# Reading a Helical Surface: A Minibinder on an HSP90-like ATPase Domain

A tyrosine is the most distinctive residue of this site, because it offers a flat aromatic ring for packing and a hydroxyl group for hydrogen bonding. It belongs to the target, a histidine kinase/HSP90-like ATPase domain-containing protein from a Flavobacteriales bacterium. Around it lie greasy side chains, two lysines and a few acids, so a binder meets both oily and charged ground. The binder is a minibinder of 63 residues. All structures and all binding verdicts here are computed, and none has been measured.

Target sequence: MADFSDSSVLKRLEDILKATSLAEGYYKDESKTIFSFVGLLSNELIQEIVREVESKLIDKGLKKSTVKRTFTILIEGLQNAYIHGLQSDEGKYLGLLVSNLGEQVHIQILGITDKKNFEKVSELVKDLNSMTPKELKAHYIDVMTNGKMSAKGGAGLGLITMALKSNAGIVLEHHELSDSRLVISSRLKA

Starting design: MTEEEFKELLKQVREAYKKGVETNNFPEFRTNAQKLFEKLEKQGHPRKEFARKLIENFEKLGF

In silico complex, binder last:
């Protein structure tokens, strides 16, 4: 039995994050990379990541509003990955890249999912990205009060919150891993 | 409270929220949501947790 039998998964997540940094022109530029992680996610790790990112953004002198928006996007995005990600024998995989380019923070969150869940998320993100900020605000209360407050319905509310805090919506992508698994990539700017 | 009373109070909360979106100010929503929570809490109603989360999630949005 391969102990890190999903070493190809970790490598694939690393490669996806690397590709983003290459495409955005800051690969290996330590001054622009705030936080990078590939590994197994836990609830405790979420808290540690968010505190470290917040501290680093404050130390770089970013606006309070940008730091708060990044914090909110990370909390909601990492909680979605933890609650709704596919469980492997070793736990739930996460890829995360947080970068600072100019006055913006770029966030990429990678998780493992299946095709059916990706299609559901993709359709929801398409709808959210078509809304104005005012429409998103109005949509929030309908989702919150329509009985979607159950743990099973929480992914939608988190995505709405992330969209509200993003400057450019949610860029959703996917990469195949196997017949039944794929990497879902969410990219946001705060 | 009855189901009908809960639905009517929740409708008022939703309407106040949507007025807040139009006016960019949410005092009526905060008042109505707090009143709903307090009524449910006084009764030990199972939906008090829903009302508490409604207020908490709204404040996290920073409107």
């Amino acid at each position: 039995m391969a102990d890190f039998s999903d070493s190809s998964v970790l490598k694939r997540l690393e490669d996806i994050l690397k590709a983003t940094s290459l495409a955005e022109g800051y690969y290996k530029d330590e001054s622009k990379t705030i936080f990078s992680f590939v590994g197994l996610l836990s609830n405790e790790l979420i808290q540690e990541i968010v505190r470290e990112v917040e501290s680093k953004l404050i130390d770089k002198g970013l606006k309070k509003s940008t730091v708060k928006r990044t914090f909110t996007i990370l909390i909601e995005g990492l909680q979605n990955a933890y609650i709704h990600g596919l469980q492997s024998d070793e736990g739930k995989y996460l890829g995360l890249l947080v970068s600072n380019l100019g006055e913006q923070v770029h966030i990429q969150i990678l998780g493992i999912t299946d095709k059916k869940n990706f299609e559901k998320v993709s359709e929801l993100v398409k709808d959210l990205n078509s809304m104005t900020p005012k429409e998103l605000k109005a949509h929030y209360i309908d989702v919150m009060t329509n009985g979607k407050m159950s743990a099973k319905g929480g992914a939608g509310l988190g995505l709405i919150t992330m969209a509200l805090k993003s400057n450019a919506g949610i860029v959703l992508e996917h990469h195949e891993l196997s017949d039944s698994r794929l990497v879902i990539s969410s990219r946001l700017k705060a | 409270m009855t189901e009908e009373e809960f639905k009517e109070l929740l409708k008022q909360v939703r309407e106040a929220y949507k007025k807040g979106v139009e006016t960019n100010n949410f005092p009526e929503f905060r008042t109505n949501a707090q009143k709903l929570f307090e009524k449910l809490e006084k009764q030990g109603h199972p939906r008090k947790e829903f009302a508490r989360k409604l207020i908490e999630n709204f404040e996290k949005l920073g409107f």

## Tyr140 and its neighbours

The distinctive tyrosine is the target's Tyr140. In the starting model, two binder helices cover the site. Helix 1 brings Tyr17, which lies against the target's Lys137, Tyr140 and Ile141, while Lys18 and Glu22 form salt bridges with the target's Asp142 and Lys134. Helix 3 brings Phe50 and Leu54 to Met144, and Leu61 to Tyr140 and Thr161.

Trial 1 combines three swaps in the binder: tyrosine 17 to tryptophan on helix 1, phenylalanine 26 to tyrosine on helix 2, and phenylalanine 63 to leucine in the loop at the chain's end. The modelled interaction gets much stronger, and all three swaps enter the working design. Trp17 keeps its side chain's hydrogen bond to the backbone of the target's Lys137 and still covers Tyr140 and Ile141. Tyr26 now grazes Lys137, which Phe26 did not steadily reach, and Leu63 holds the same lysine as Phe63 did. The binder's unchanged Asn57 also gains contact with Tyr140. The larger aromatic surface of tryptophan probably suits this patch, but the trial cannot separate its share from the other two.

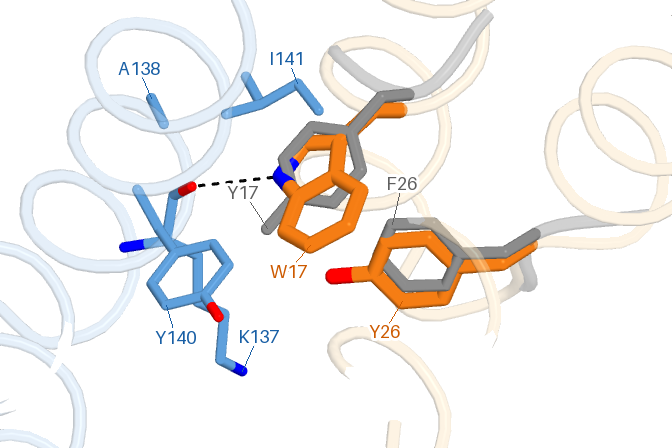
Close-up of tyrosine 17 to tryptophan and phenylalanine 26 to tyrosine, with old side chains gray, new ones orange and the target's Lys137, Ala138, Tyr140 and Ile141 blue. Here and below, any dashes link polar atoms that lie close in one sampled model; the text goes by what most predictions agree on, which may be fewer bonds.

Trial 2 swaps valine 21 to histidine on helix 1, and asparagine 57 to aspartate and leucine 61 to phenylalanine on helix 3. Computed binding stays about level, so the working design is unchanged. The binder shifts on the target. His21 leaves Lys134 and Lys137 for Ala138, while Asp57 keeps a hydrogen bond to Tyr140 but loses Met144. Phe61 spreads over Lys137, Tyr140, Ile141 and Leu164, yet Trp17 gives up its hydrogen bond and its hold on Tyr140. Gains and losses seem to offset each other, and the three swaps cannot be judged singly.

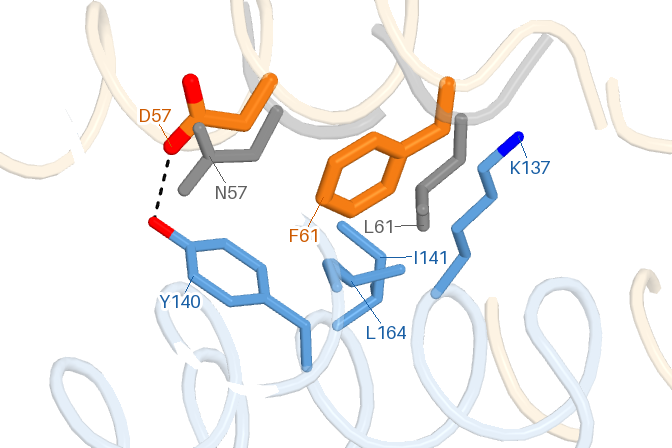
Close-up of leucine 61 to phenylalanine and asparagine 57 to aspartate, the old binder laid onto the new pose, with the target's Lys137, Tyr140, Ile141 and Leu164.

Trial 3 swaps leucine 10 to phenylalanine and valine 21 to threonine on helix 1, together with leucine 54 to isoleucine on helix 3. The set underperforms in silico by a wide margin and is dropped. The contacts do not explain this: Phe10 still rests on the target's Thr145, Thr21 on Lys134 and Lys137, and Ile54 on Met144, just as the residues before them did. The fault could lie with any of the swaps or with their combination.

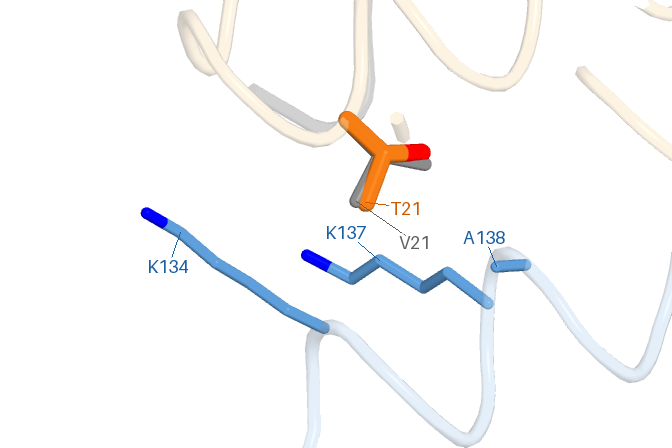
Close-up of valine 21 to threonine, with the target's Lys134, Lys137 and Ala138.

## Helix 3, from Glu76 to Met144

Trial 4 makes one swap, lysine 60 to tyrosine, near the end of helix 3. Predicted binding is stronger, and Tyr60 joins the working design. Lys60 had formed a salt bridge with the target's Glu76. Tyr60 gives up that charge pairing, but it hydrogen-bonds to Glu76 and lies against both Glu76 and Thr72. Elsewhere, the binder's Arg14 loses its packing against Thr145. A plausible reason for the gain is that the aromatic ring covers more of this corner than the lysine chain did.

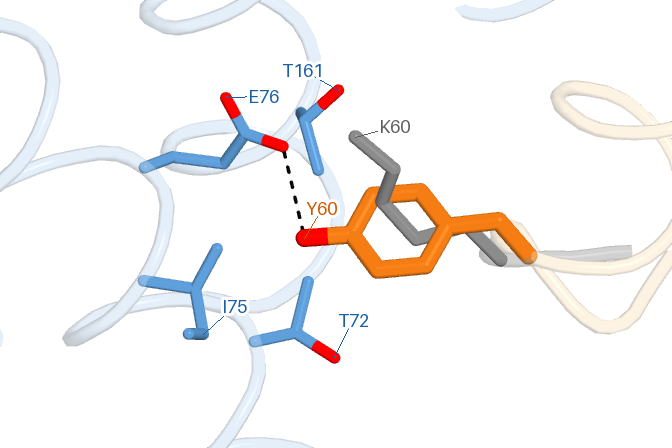
Close-up of lysine 60 to tyrosine, with the target's Thr72, Ile75, Glu76 and Thr161.

Trial 5 turns to the middle of the same helix and swaps asparagine 57 to isoleucine. The predicted effect is negative, and Asn57 stays. In the working design, Asn57 hydrogen-bonds to the target's Tyr140 and touches both that ring and Met144. Ile57 keeps only the contact with Tyr140. Trp17 also loses its place against Tyr140, and Tyr60 its place against Thr72. Isoleucine's side chain cannot hydrogen-bond, which likely costs something beside a tyrosine hydroxyl.

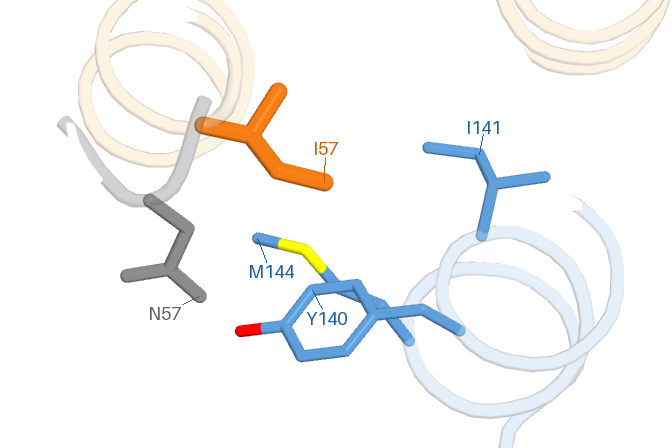
Close-up of asparagine 57 to isoleucine, with the target's Tyr140, Ile141 and Met144.

Trial 6 tests leucine 54 to isoleucine alone, one helical turn earlier. In silico the two versions come out about even, and the working design keeps Leu54. That leucine makes only light contact with the target's Ile141 and Met144, whereas Ile54 sits more firmly on Met144. In exchange, the neighbouring Phe50 loses its own contact with Met144. The two side chains are equally greasy and similar in size, which fits the small effect.

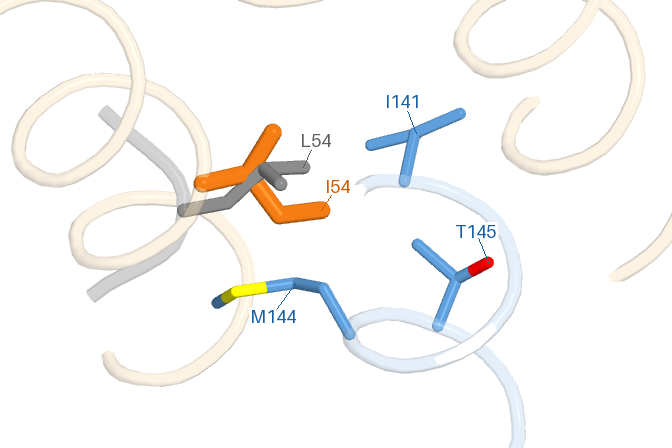
Close-up of leucine 54 to isoleucine, with the target's Ile141, Met144 and Thr145.

## The chain end and Lys137

Trial 7 swaps leucine 63, the binder's last residue, to glutamate. Computed binding goes down sharply, and Leu63 remains. Leu63 rests against the target's Lys137. An acid beside a lysine looks attractive on paper, but the model shows Glu63 only brushing Lys137 and Lys165, with no salt bridge. Trp17 also moves, gaining contact with Lys137 and losing Tyr140. The likeliest cost is the loss of leucine's nonpolar packing, with no charge pairing to replace it.

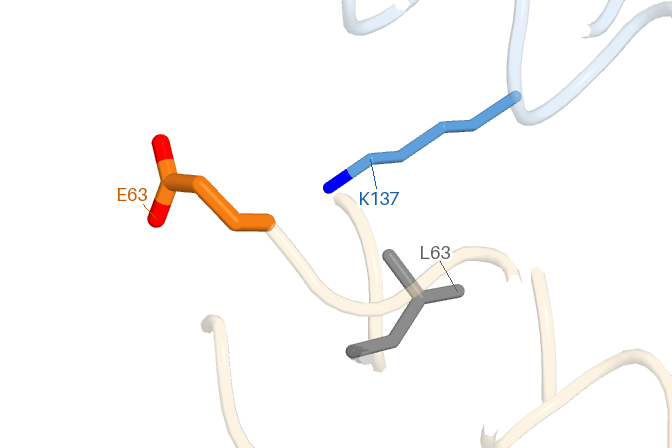
Close-up of leucine 63 to glutamate, the old binder laid onto the new pose, with the target's Lys137.

## Helix 1 along Lys134 to Thr145

Trial 8 places three swaps on helix 1: leucine 10 to methionine, arginine 14 to tryptophan and lysine 18 to glutamate. The modelled interaction gets far weaker, and none is kept. Before the change, Leu10 touches the target's Thr145, Arg14 hydrogen-bonds to Thr145 and lies on Ile141, and Lys18 pairs with Asp142. Afterward the prediction offers no dependable arrangement, so no new contacts can be read. Glutamate at 18 would put negative charge near the negative Asp142, a probable contributor, though the other swaps may matter as much.

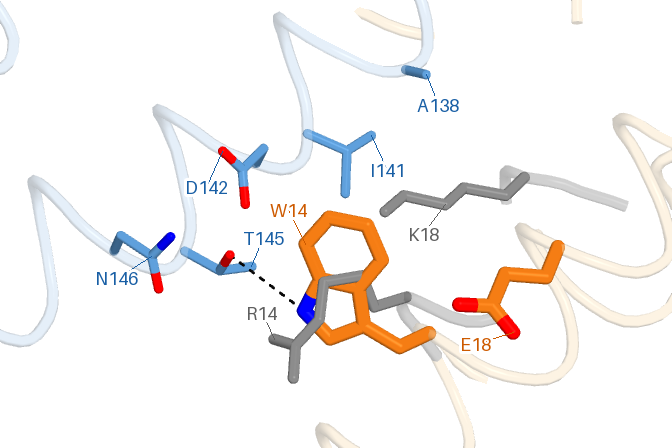
Close-up of arginine 14 to tryptophan and lysine 18 to glutamate, with the target's Ala138, Ile141, Asp142, Thr145 and Asn146.

Trial 9 swaps tryptophan 17 and valine 21 to alanine on helix 1, and phenylalanine 50 to methionine on helix 3. The trimmed version falls far behind the working design in computed binding and is set aside. Trp17 had covered Tyr140 and Ile141, Val21 had touched Lys134 and Lys137, and Phe50 had met Met144 and Thr145. The model no longer places the binder with any certainty. The loss of two aromatic rings probably hurts, but the trial does not show which swap matters most.

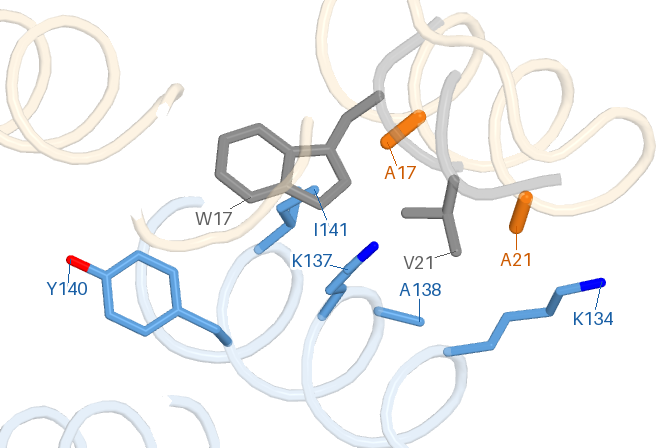
Close-up of tryptophan 17 to alanine and valine 21 to alanine, with the target's Lys134, Lys137, Ala138, Tyr140 and Ile141.

Trial 10 changes only glutamate 22, on helix 1, to tryptophan. Predicted binding is weaker, and the glutamate stays. Glu22 forms a salt bridge with the target's Lys134. Trp22 still lies against that lysine but has no charge to pair with it, which likely accounts for part of the drop. Farther away, Leu61 loses its contact with Thr161.

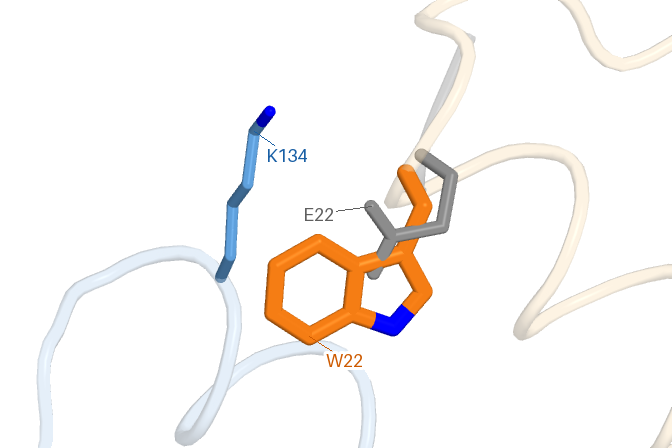
Close-up of glutamate 22 to tryptophan, with the target's Lys134.

Trial 11 joins glutamate 22 to aspartate, tyrosine 26 to glutamine and asparagine 57 to tyrosine. The predicted effect is strongly negative, and the working design stands. Asp22 keeps the negative charge on a shorter side chain, Gln26 removes a ring that only grazed Lys137, and Tyr57 puts a bulky group where Asn57 had bonded to Tyr140. With no reliable placement of the new binder, the contacts cannot say which change does the damage. Crowding at position 57 is one possibility.

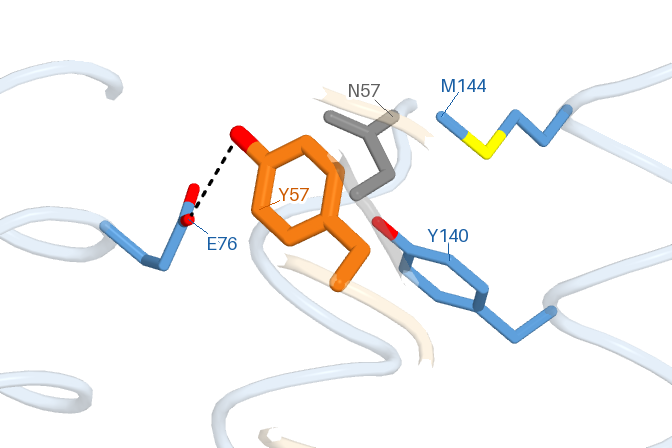
Close-up of asparagine 57 to tyrosine, with the target's Glu76, Tyr140 and Met144.

## The Glu76 corner and the Lys134 salt bridge

Trial 12 returns to helix 3 with tyrosine 60 to phenylalanine. The score for predicted binding hardly moves, and Tyr60 is retained. Phe60 loses the hydrogen bond to the target's Glu76 but still covers Thr72 and Glu76, and it adds Ile75. The extra greasy contact may make up for the missing hydroxyl, which suggests that the ring matters more here than the hydrogen bond.

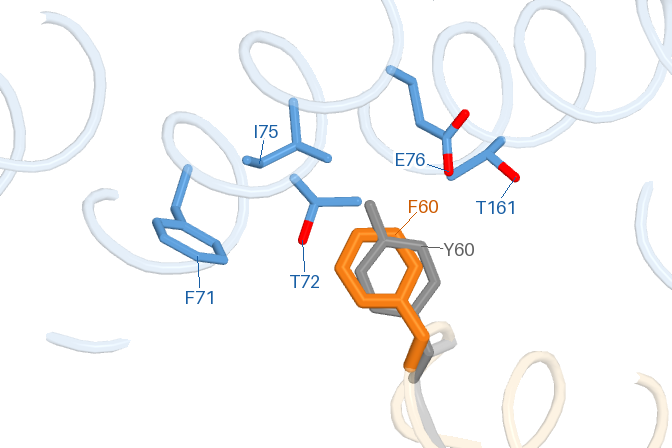
Close-up of tyrosine 60 to phenylalanine, with the target's Phe71, Thr72, Ile75, Glu76 and Thr161.

Trial 13 combines leucine 10 to valine, phenylalanine 50 to methionine and tyrosine 60 to alanine. This version underperforms heavily in silico and is rejected. Val10 still touches the target's Thr145, but Met50 makes only slight contact with Met144, and Ala60 only skims Thr72 and Lys165. The binder shifts, and Arg14 takes over the salt bridge to Asp142 that Lys18 had made. Lost aromatic surface at 50 and 60 is a likely cause, although their shares cannot be separated.

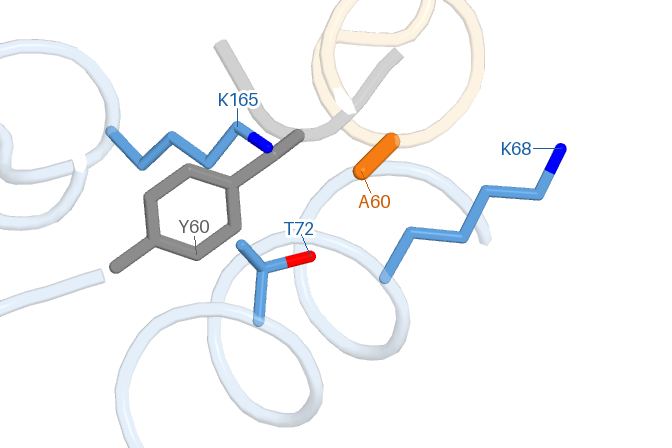
Close-up of tyrosine 60 to alanine, the old binder laid onto the new pose, with the target's Lys68, Thr72 and Lys165.

Trial 14 swaps glutamate 22 to proline. Computed binding drops steeply, and Glu22 is kept. Proline cannot pair with the target's Lys134, and it fits poorly within a helix, so helix 1 itself may be disturbed. The model gives no trustworthy pose from which to check this.

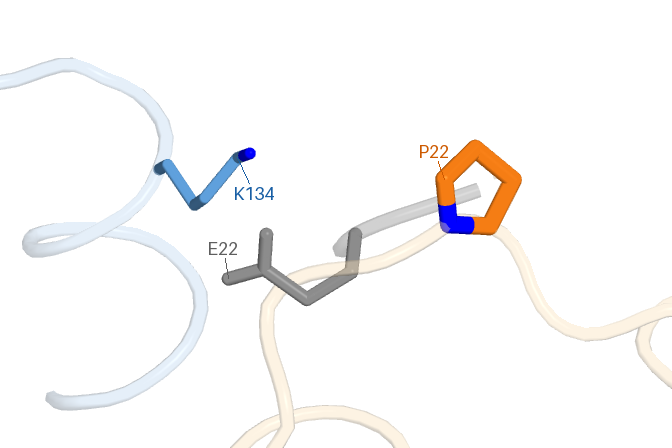
Close-up of glutamate 22 to proline, with the target's Lys134.

Trial 15 swaps tryptophan 17 to tyrosine, phenylalanine 50 to tyrosine and tyrosine 60 to glutamate. The modelled interaction gets much weaker, and the swaps are discarded. The binder now sits differently on the target. Tyr17 touches Ala138 and Ile141 but has lost Tyr140 and the hydrogen bond to Lys137. Tyr50 reaches Met144 and Leu157, and its backbone bonds to Tyr140. Glu60 pairs with Lys68 and Lys165. In the earlier pose, Glu60 would bring negative charge close to Glu76, which may help push the binder away, but the three swaps remain entangled.

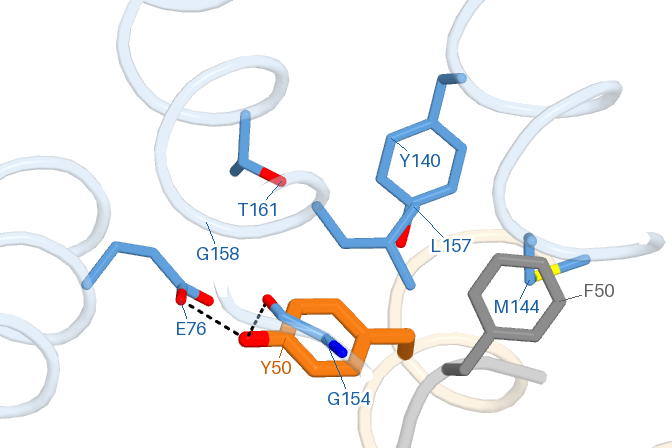
Close-up of phenylalanine 50 to tyrosine, the old binder laid onto the new pose, with the target's Glu76, Tyr140, Met144, Gly154, Leu157, Gly158 and Thr161.

## The complete interface

The overall best is the working design as it stands after trial 4: the starting sequence with Trp17, Tyr26, Tyr60 and Leu63. Its predicted binding is far stronger than the starting design's, and its modelled interface is a confident one.

Final design: MTEEEFKELLKQVREAWKKGVETNNYPEFRTNAQKLFEKLEKQGHPRKEFARKLIENFEYLGL

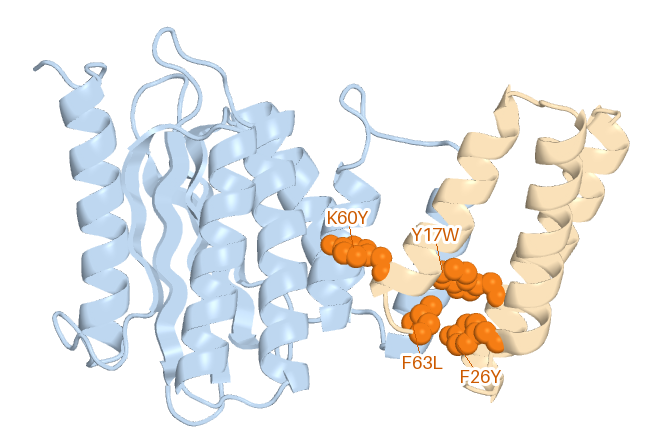
The whole final complex, with the target pale blue, the binder pale orange and the side chains that differ from the start shown as orange spheres.

## What this target wants from a binder

The predictions favor aromatic side chains at two binder positions. At 60, tyrosine and phenylalanine do equally well against the target's Thr72 and Glu76, and tyrosine beats lysine. Alanine and glutamate there appear only in losing combinations. At 17, tryptophan belongs to the strongest gain, and alanine and tyrosine to losing sets, so its value is likely but not isolated.

Position 22 favors glutamate, opposite Lys134. Tryptophan and proline each do worse on their own, and aspartate fails only in company. Position 57 favors asparagine over isoleucine beside Tyr140, position 63 favors leucine over glutamate against Lys137, and position 54 accepts leucine or isoleucine.

Leu10, Arg14, Lys18 and Phe50 are best kept for now, since every set that changes them does far worse, though none of them is tested alone. Position 21 remains open.

The predictions advise against losing greasy contact at the chain end, breaking helix 1 with proline, or assuming that an acid near a lysine will form a salt bridge.